Nanobody recognition of a bacterial DUF86 domain-containing protein

Target, a bacterial DUF86 domain-containing protein (possibly one domain of it): MVKHSLLTAKMMMAEEFIGRVREKLPASFATFETDRDLQDLVLFNLIQAIQTCVDIAAHIISDERMGAAGSMNEFFYRLQEKGVITVDLTQRLVKAVGFRNVCVHGYLDLDFNVAYQAAATGITDLEDFLAAVVRRYLS

Starting nanobody, numbered sequentially along the chain shown: QVQLVESGGGLVQPRGSLRLSCAASGFIKSIHKVSWYRQAPGKEREMVSTIRSTTGITNYSDSVKGRFTISRDNAKNTVYLHMNSLKPEDTAVYYCNANGGSSGPWGQGTQVTVSS

Every structure here is a computed prediction, and every statement about binding was derived from how those predicted interfaces scored, not from a measurement.

1. Think of K29F as a downgrade to predicted binding, and a large one. Position 29 lies in CDR1 of the nanobody, where the lysine of the starting design made only slight contact with the target's R22. The replacement exchanged a long, positively charged side chain for a bulky, hydrophobic aromatic one, and the modelled complex no longer settled into a reliable arrangement. Losing so small a contact does not account for so large a drop, and the contacts offer no further explanation. The starting design remained the running best, with K29 in place.

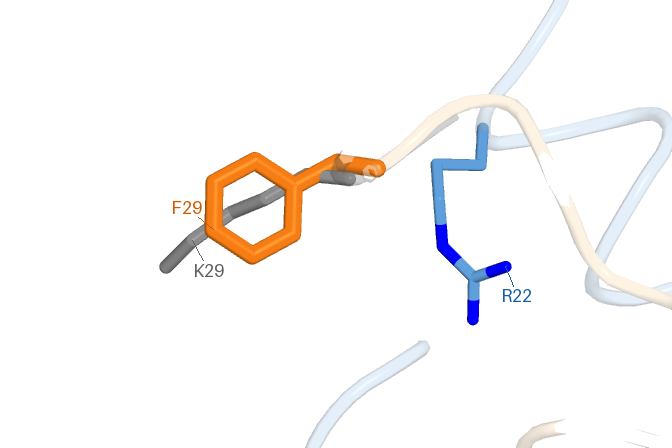
K29F in close-up, with the old side chain in gray, the new one in orange and the target's R22 in blue. These views use one predicted model apiece and draw its polar contacts as dashes; the text follows the consensus of the predictions, so the two can differ.

2. What was modelled next was K33D, and it appeared to impair binding to the target severely. K33, also in CDR1, formed a salt bridge with the target's E16 in the starting design. Aspartate reverses the charge at this position, so an attractive pairing of opposite charges was replaced by two negative groups facing the same neighbourhood. No dependable placement on the target was predicted for the variant. Repulsion between D33 and E16, together with the loss of the salt bridge, is the likely reason. K33 was kept, and the starting design was still the running best.

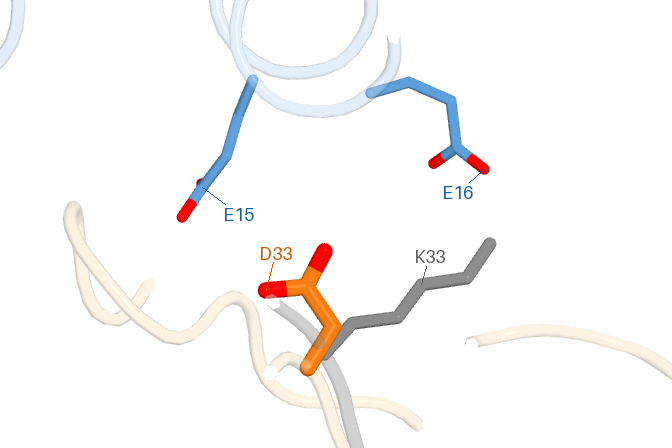
K33D in close-up, laid onto the pose of the earlier design, with the target's E15 and E16.

3. As far as binding the target goes, S53R was predicted to be beneficial, by a plain margin. Position 53 is in CDR2, and its serine used its backbone to hydrogen-bond to the target's E15. Arginine preserved that bond, as a replacement of the side chain alone often can. A second change appeared elsewhere in the nanobody: H32, in CDR1, gained a hydrogen bond to the target's E16. That new bond may account for part of the gain, although the contacts of R53 itself do not show what its longer, charged side chain contributed. S53R was carried forward, and the design bearing it became the running best.

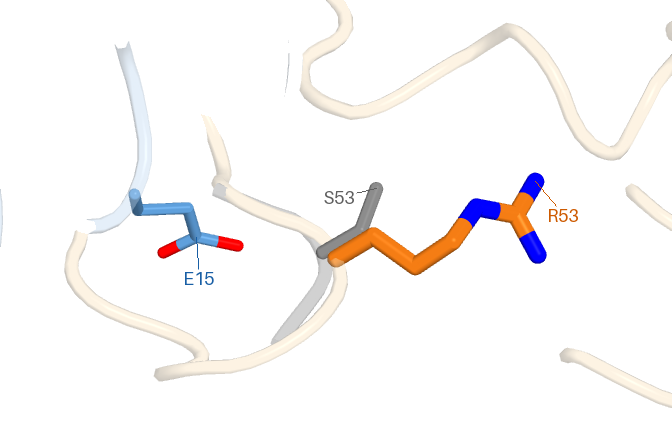
S53R in close-up, with the target's E15.

4. With T54Y introduced, the predicted affinity of the binder for the target fell sharply. T54, in CDR2, was closely engaged in the running best: its backbone and its side chain each hydrogen-bonded to the target's E15, and it also lay against E15 and E127. Tyrosine retains a hydroxyl group but places it at the end of a much larger aromatic side chain. The model could not position this variant on the target with any confidence. The likely difficulty is size, since a position in such close contact may have little room for a bulkier group. The running best therefore kept T54 alongside R53.

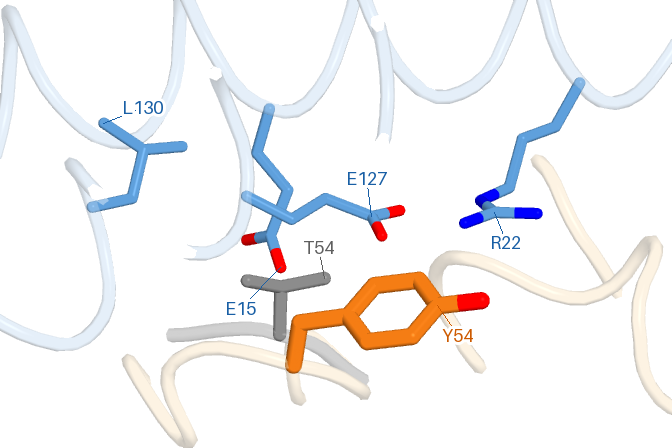
T54Y in close-up, with the target's E15, R22, E127 and L130.

5. Effect on predicted affinity, R52I: strongly detrimental. R52 is another CDR2 residue, and in the running best it lay against the target's M12 and E15, one hydrophobic residue and one acidic. Isoleucine might suit the methionine, but it is shorter than arginine and has no polar group to offer the acidic side of this surface. The variant gave no trustworthy arrangement with the target. The loss of both reach and polarity is a reasonable inference, though the prediction does not separate the two. R52 stayed, and the running best was unchanged.

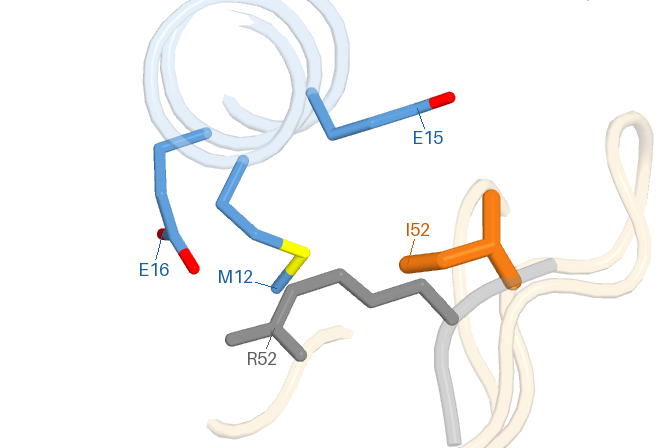
R52I in close-up, with the target's M12, E15 and E16.

6. As a result of F27L, predicted affinity toward the target was neither gained nor lost. F27 sits in CDR1 and, in the running best, made no more than glancing contact with the target's R22. Leucine is also hydrophobic but smaller and not aromatic, and it made no lasting contact with the target at all. The disappearance of that contact had little predicted consequence, which suggests that the phenylalanine was contributing little to recognition here. With no gain to carry forward, the running best retained F27.

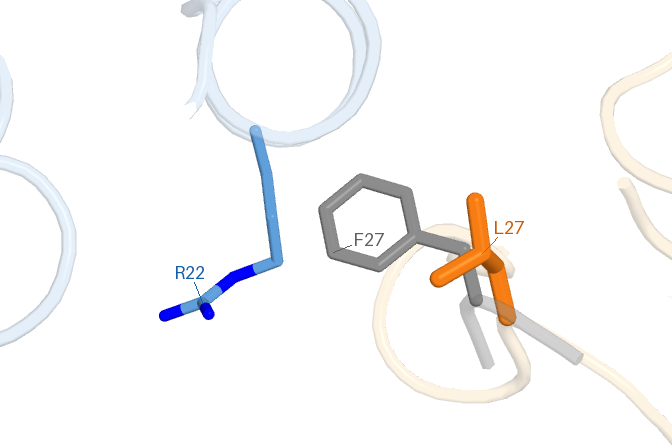
F27L in close-up, with the target's R22.

7. Think of N99D as a large downgrade to predicted binding. N99 belongs to CDR3, and in the running best it just reached the target's E23. Asparagine and aspartate are nearly the same size, so the replacement chiefly introduced a negative charge. It did so beside a glutamate, and the variant had no convincing predicted position on the target. Repulsion between D99 and E23 is the probable cause, even though the original contact was slight. The running best kept the neutral N99.

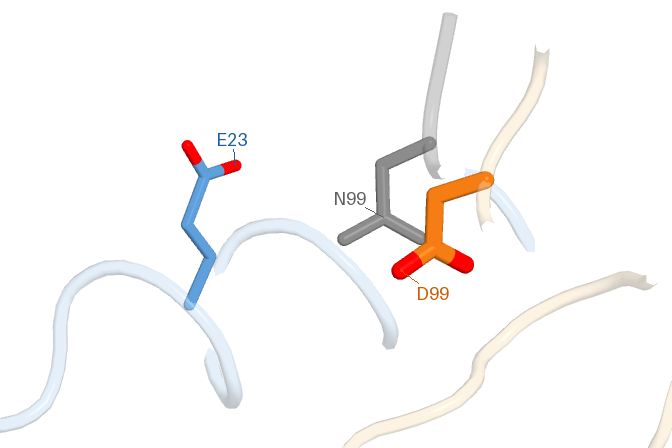
N99D in close-up, with the target's E23.

8. What was modelled here was R52N, and it appeared to impair binding to the target by a wide margin. This replacement returned to CDR2 position 52, where the arginine of the running best still lay against the target's M12 and E15. Asparagine is polar, but it is much shorter than arginine and carries no charge. Once again the predicted complex was not one to rely on. The shorter side chain probably could not cover the same surface, so polarity alone did not appear to be enough at this position. R52 was retained in the running best.

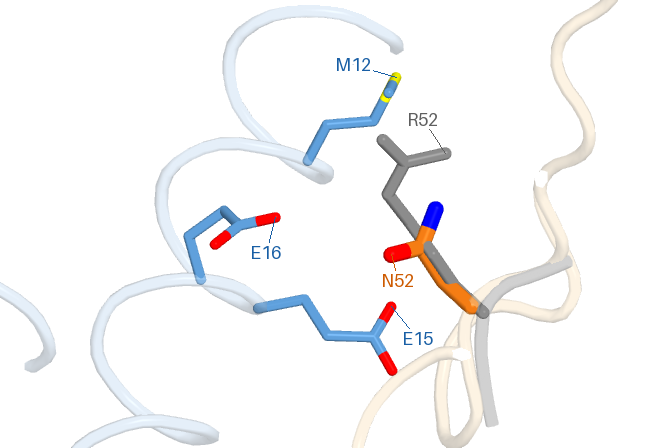
R52N in close-up, with the target's M12, E15 and E16.

9. As far as binding the target goes, N99G was predicted to be strongly detrimental. In the running best, the CDR3 residue N99 touched the target's E23 only lightly. Glycine has no side chain beyond a hydrogen atom, and it held no lasting contact with the target. The variant also lost the hydrogen bond between H32 of the nanobody and the target's E16. That second loss may explain part of the decline, since the small contact at position 99 seems insufficient by itself. The running best again kept N99.

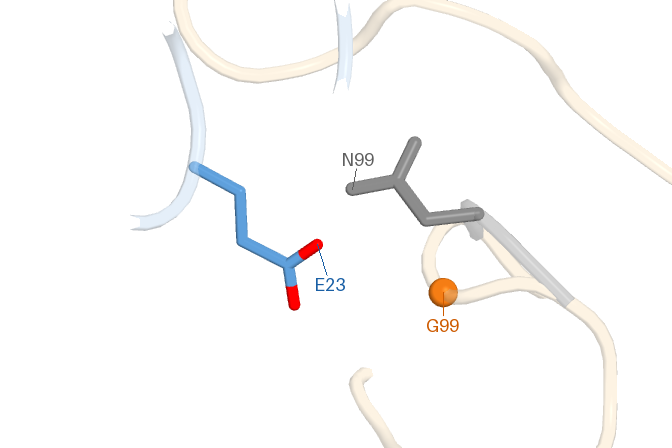
N99G in close-up, with the target's E23.

10. With T54K introduced, the predicted affinity of the binder for the target fell by a large amount. T54 of the running best still had its two kinds of hydrogen bond to the target's E15, one from the backbone and one from the side chain, and still lay against E15 and E127. On charge alone, a lysine between two glutamates might look attractive. The variant nevertheless found no reliable predicted pose. Lysine is considerably longer than threonine, and the likeliest explanation is that this closely packed position did not accommodate it. T54 remained in the running best.

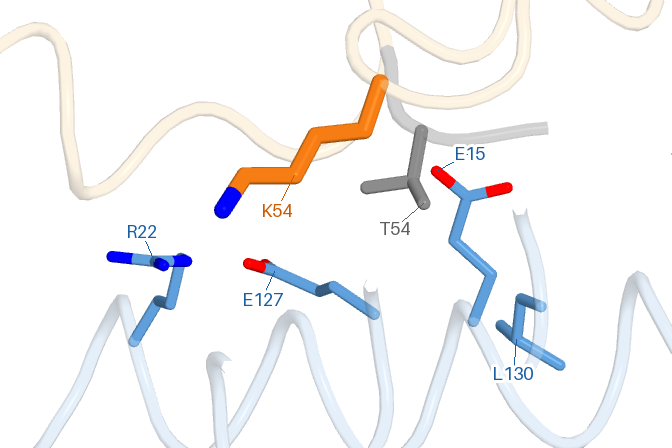
T54K in close-up, laid onto the pose of the earlier design, with the target's E15, R22, E127 and L130.

11. Effect on predicted affinity, R52Y: plainly beneficial. The arginine at this CDR2 position had lain against the target's M12 and E15. Tyrosine covered both of those residues, extended its packing to E16, and added a hydrogen bond to E16. Nearby, T55 of the nanobody lost its packing against E15. The gain plausibly comes from a side chain that combines a large aromatic surface with a polar hydroxyl group, suiting a patch where a methionine adjoins acidic residues. R52Y was carried forward, and the running best now contained Y52 and R53.

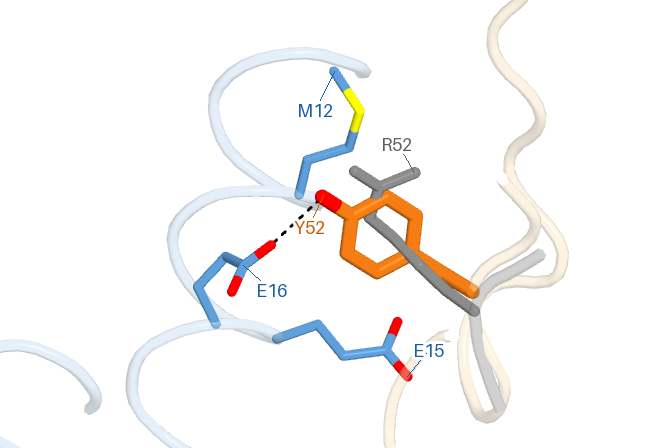
R52Y in close-up, with the target's M12, E15 and E16.

12. As a result of H32Y, predicted affinity toward the target was gained, again by a plain margin. In the running best, the CDR1 residue H32 lay against the target's E15, E16 and G19 and hydrogen-bonded to E16. Tyrosine kept the hydrogen bond and the packing on E16 and G19, but gave up its contact with E15. The salt bridge between R53 of the nanobody and the target's E127 was also lost. The listed contacts therefore do not explain the improvement, as they show losses and no new interaction. H32Y was carried forward, giving a running best with Y32, Y52 and R53.

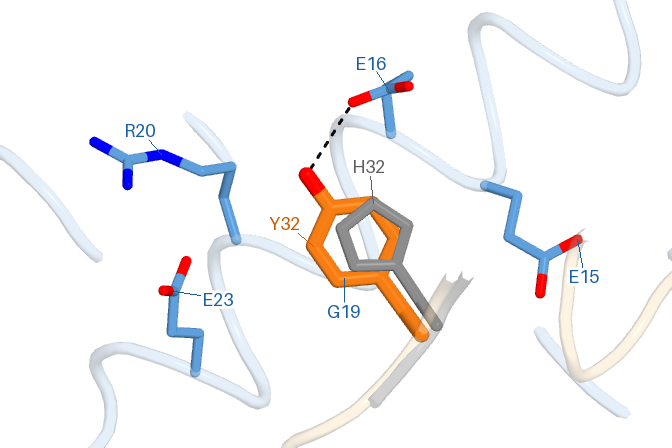
H32Y in close-up, with the target's E15, E16, G19, R20 and E23.

13. Think of K29S as a neutral replacement for predicted binding. K29, in CDR1, still made only light contact with the target's R22. Serine is small and uncharged, and at this position the backbone of the nanobody formed a hydrogen bond to R22. That extra bond brought no clear predicted benefit, while the loss of the lysine's charge brought no clear penalty. The side chain at position 29 therefore seems to have mattered little in this comparison. The running best kept K29.

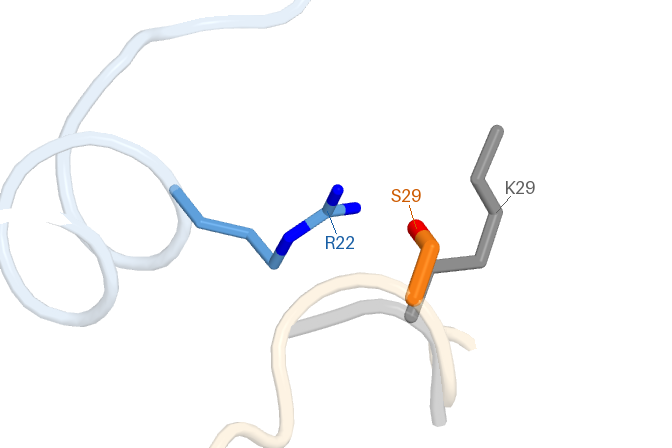
K29S in close-up, with the target's R22.

14. What was modelled at the neighbouring position was S30T, and it appeared to leave binding to the target unaffected. S30 of the running best, also in CDR1, had slight contact with the target's R22 and E23. Threonine adds one methyl group while keeping the hydroxyl, and it touched the same two residues just as lightly. So small a change in size, with no change in charge or contacts, is consistent with an unchanged prediction. S30 stayed in the running best.

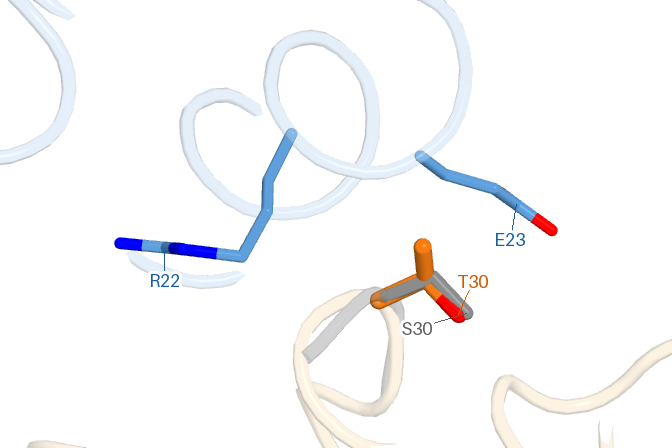
S30T in close-up, with the target's R22 and E23.

15. As far as binding the target goes, Y52E was predicted to be strongly detrimental. Y52, in CDR2, lay against the target's M12, E15 and E16 and hydrogen-bonded to E16. Glutamate removed the aromatic ring and put a negative charge next to two target glutamates. The variant could not be placed on the target with confidence. Charge repulsion is the likely reason, probably compounded by the loss of the tyrosine's packing surface. Y52 remained in the running best.

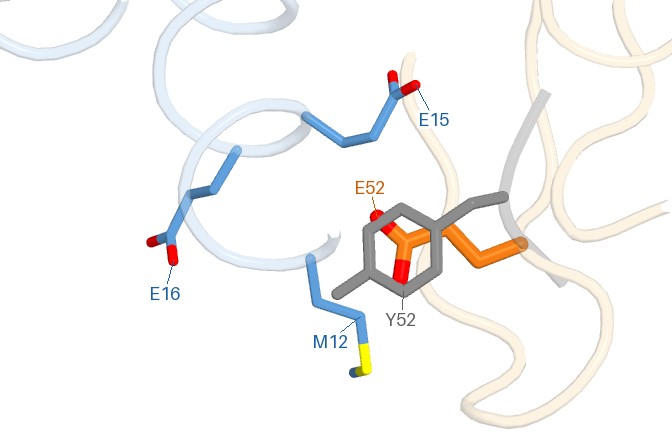
Y52E in close-up, with the target's M12, E15 and E16.

16. With K29P introduced, the predicted affinity of the binder for the target held steady. The running best still had K29 in CDR1, in light contact with the target's R22. Proline is compact and uncharged, and it made the same light contact. The lysine's charge again appeared dispensable, in keeping with its minor part in the interface. The replacement was not carried forward, and K29 was retained.

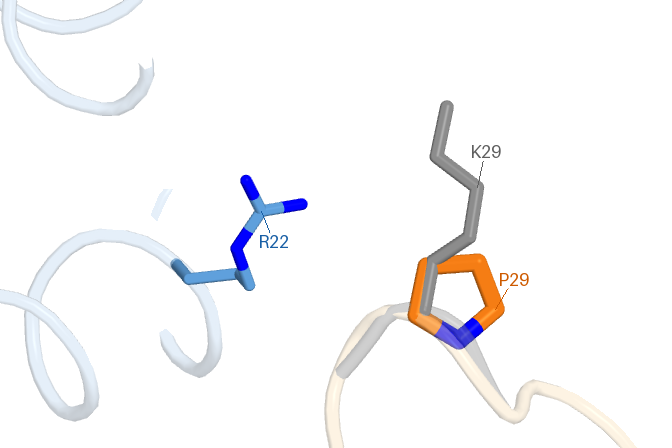
K29P in close-up, with the target's R22.

The overall best design was the starting nanobody with H32Y + R52Y + S53R, predicted to bind far better than the start: QVQLVESGGGLVQPRGSLRLSCAASGFIKSIYKVSWYRQAPGKEREMVSTIYRTTGITNYSDSVKGRFTISRDNAKNTVYLHMNSLKPEDTAVYYCNANGGSSGPWGQGTQVTVSS

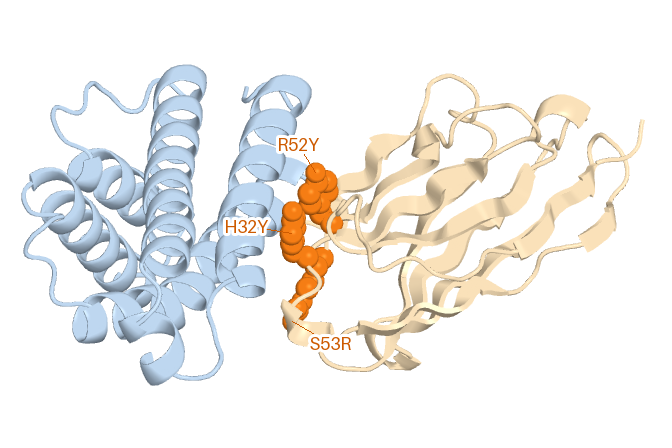
The whole final complex, with the target in pale blue, the binder in pale orange, and the side chains that differ from the start as orange spheres.

What the predictions favor is a nanobody that meets the target's acidic residues, above all E15 and E16, without adding negative charge of its own. CDR1 and CDR2 carry most of the interface. At position 33, a positive side chain is favored: lysine forms a salt bridge with E16, and aspartate was strongly disfavored. At position 32, tyrosine was preferred to histidine, though the contacts do not say why.

Position 52 favors a side chain that is both large and polar. Tyrosine surpassed arginine there, while isoleucine, asparagine and glutamate all fared much worse. Position 54 favors the compact, hydroxyl-bearing threonine, and the larger tyrosine and lysine are best avoided. Arginine was preferred to serine at 53, but its role is less certain: in the final model its backbone bonds to E15 while its side chain lies near the like-charged R22. T55, hydrogen-bonded to E15, and I57, against T8 and M12, also support the final interface, but neither was varied.

In CDR3, asparagine at 99 is worth keeping, since both aspartate and glycine were costly. Positions 27 and 30 tolerated the single conservative change tried at each. Position 29 tolerated serine and proline, but phenylalanine, tried only in the starting design, was strongly disfavored.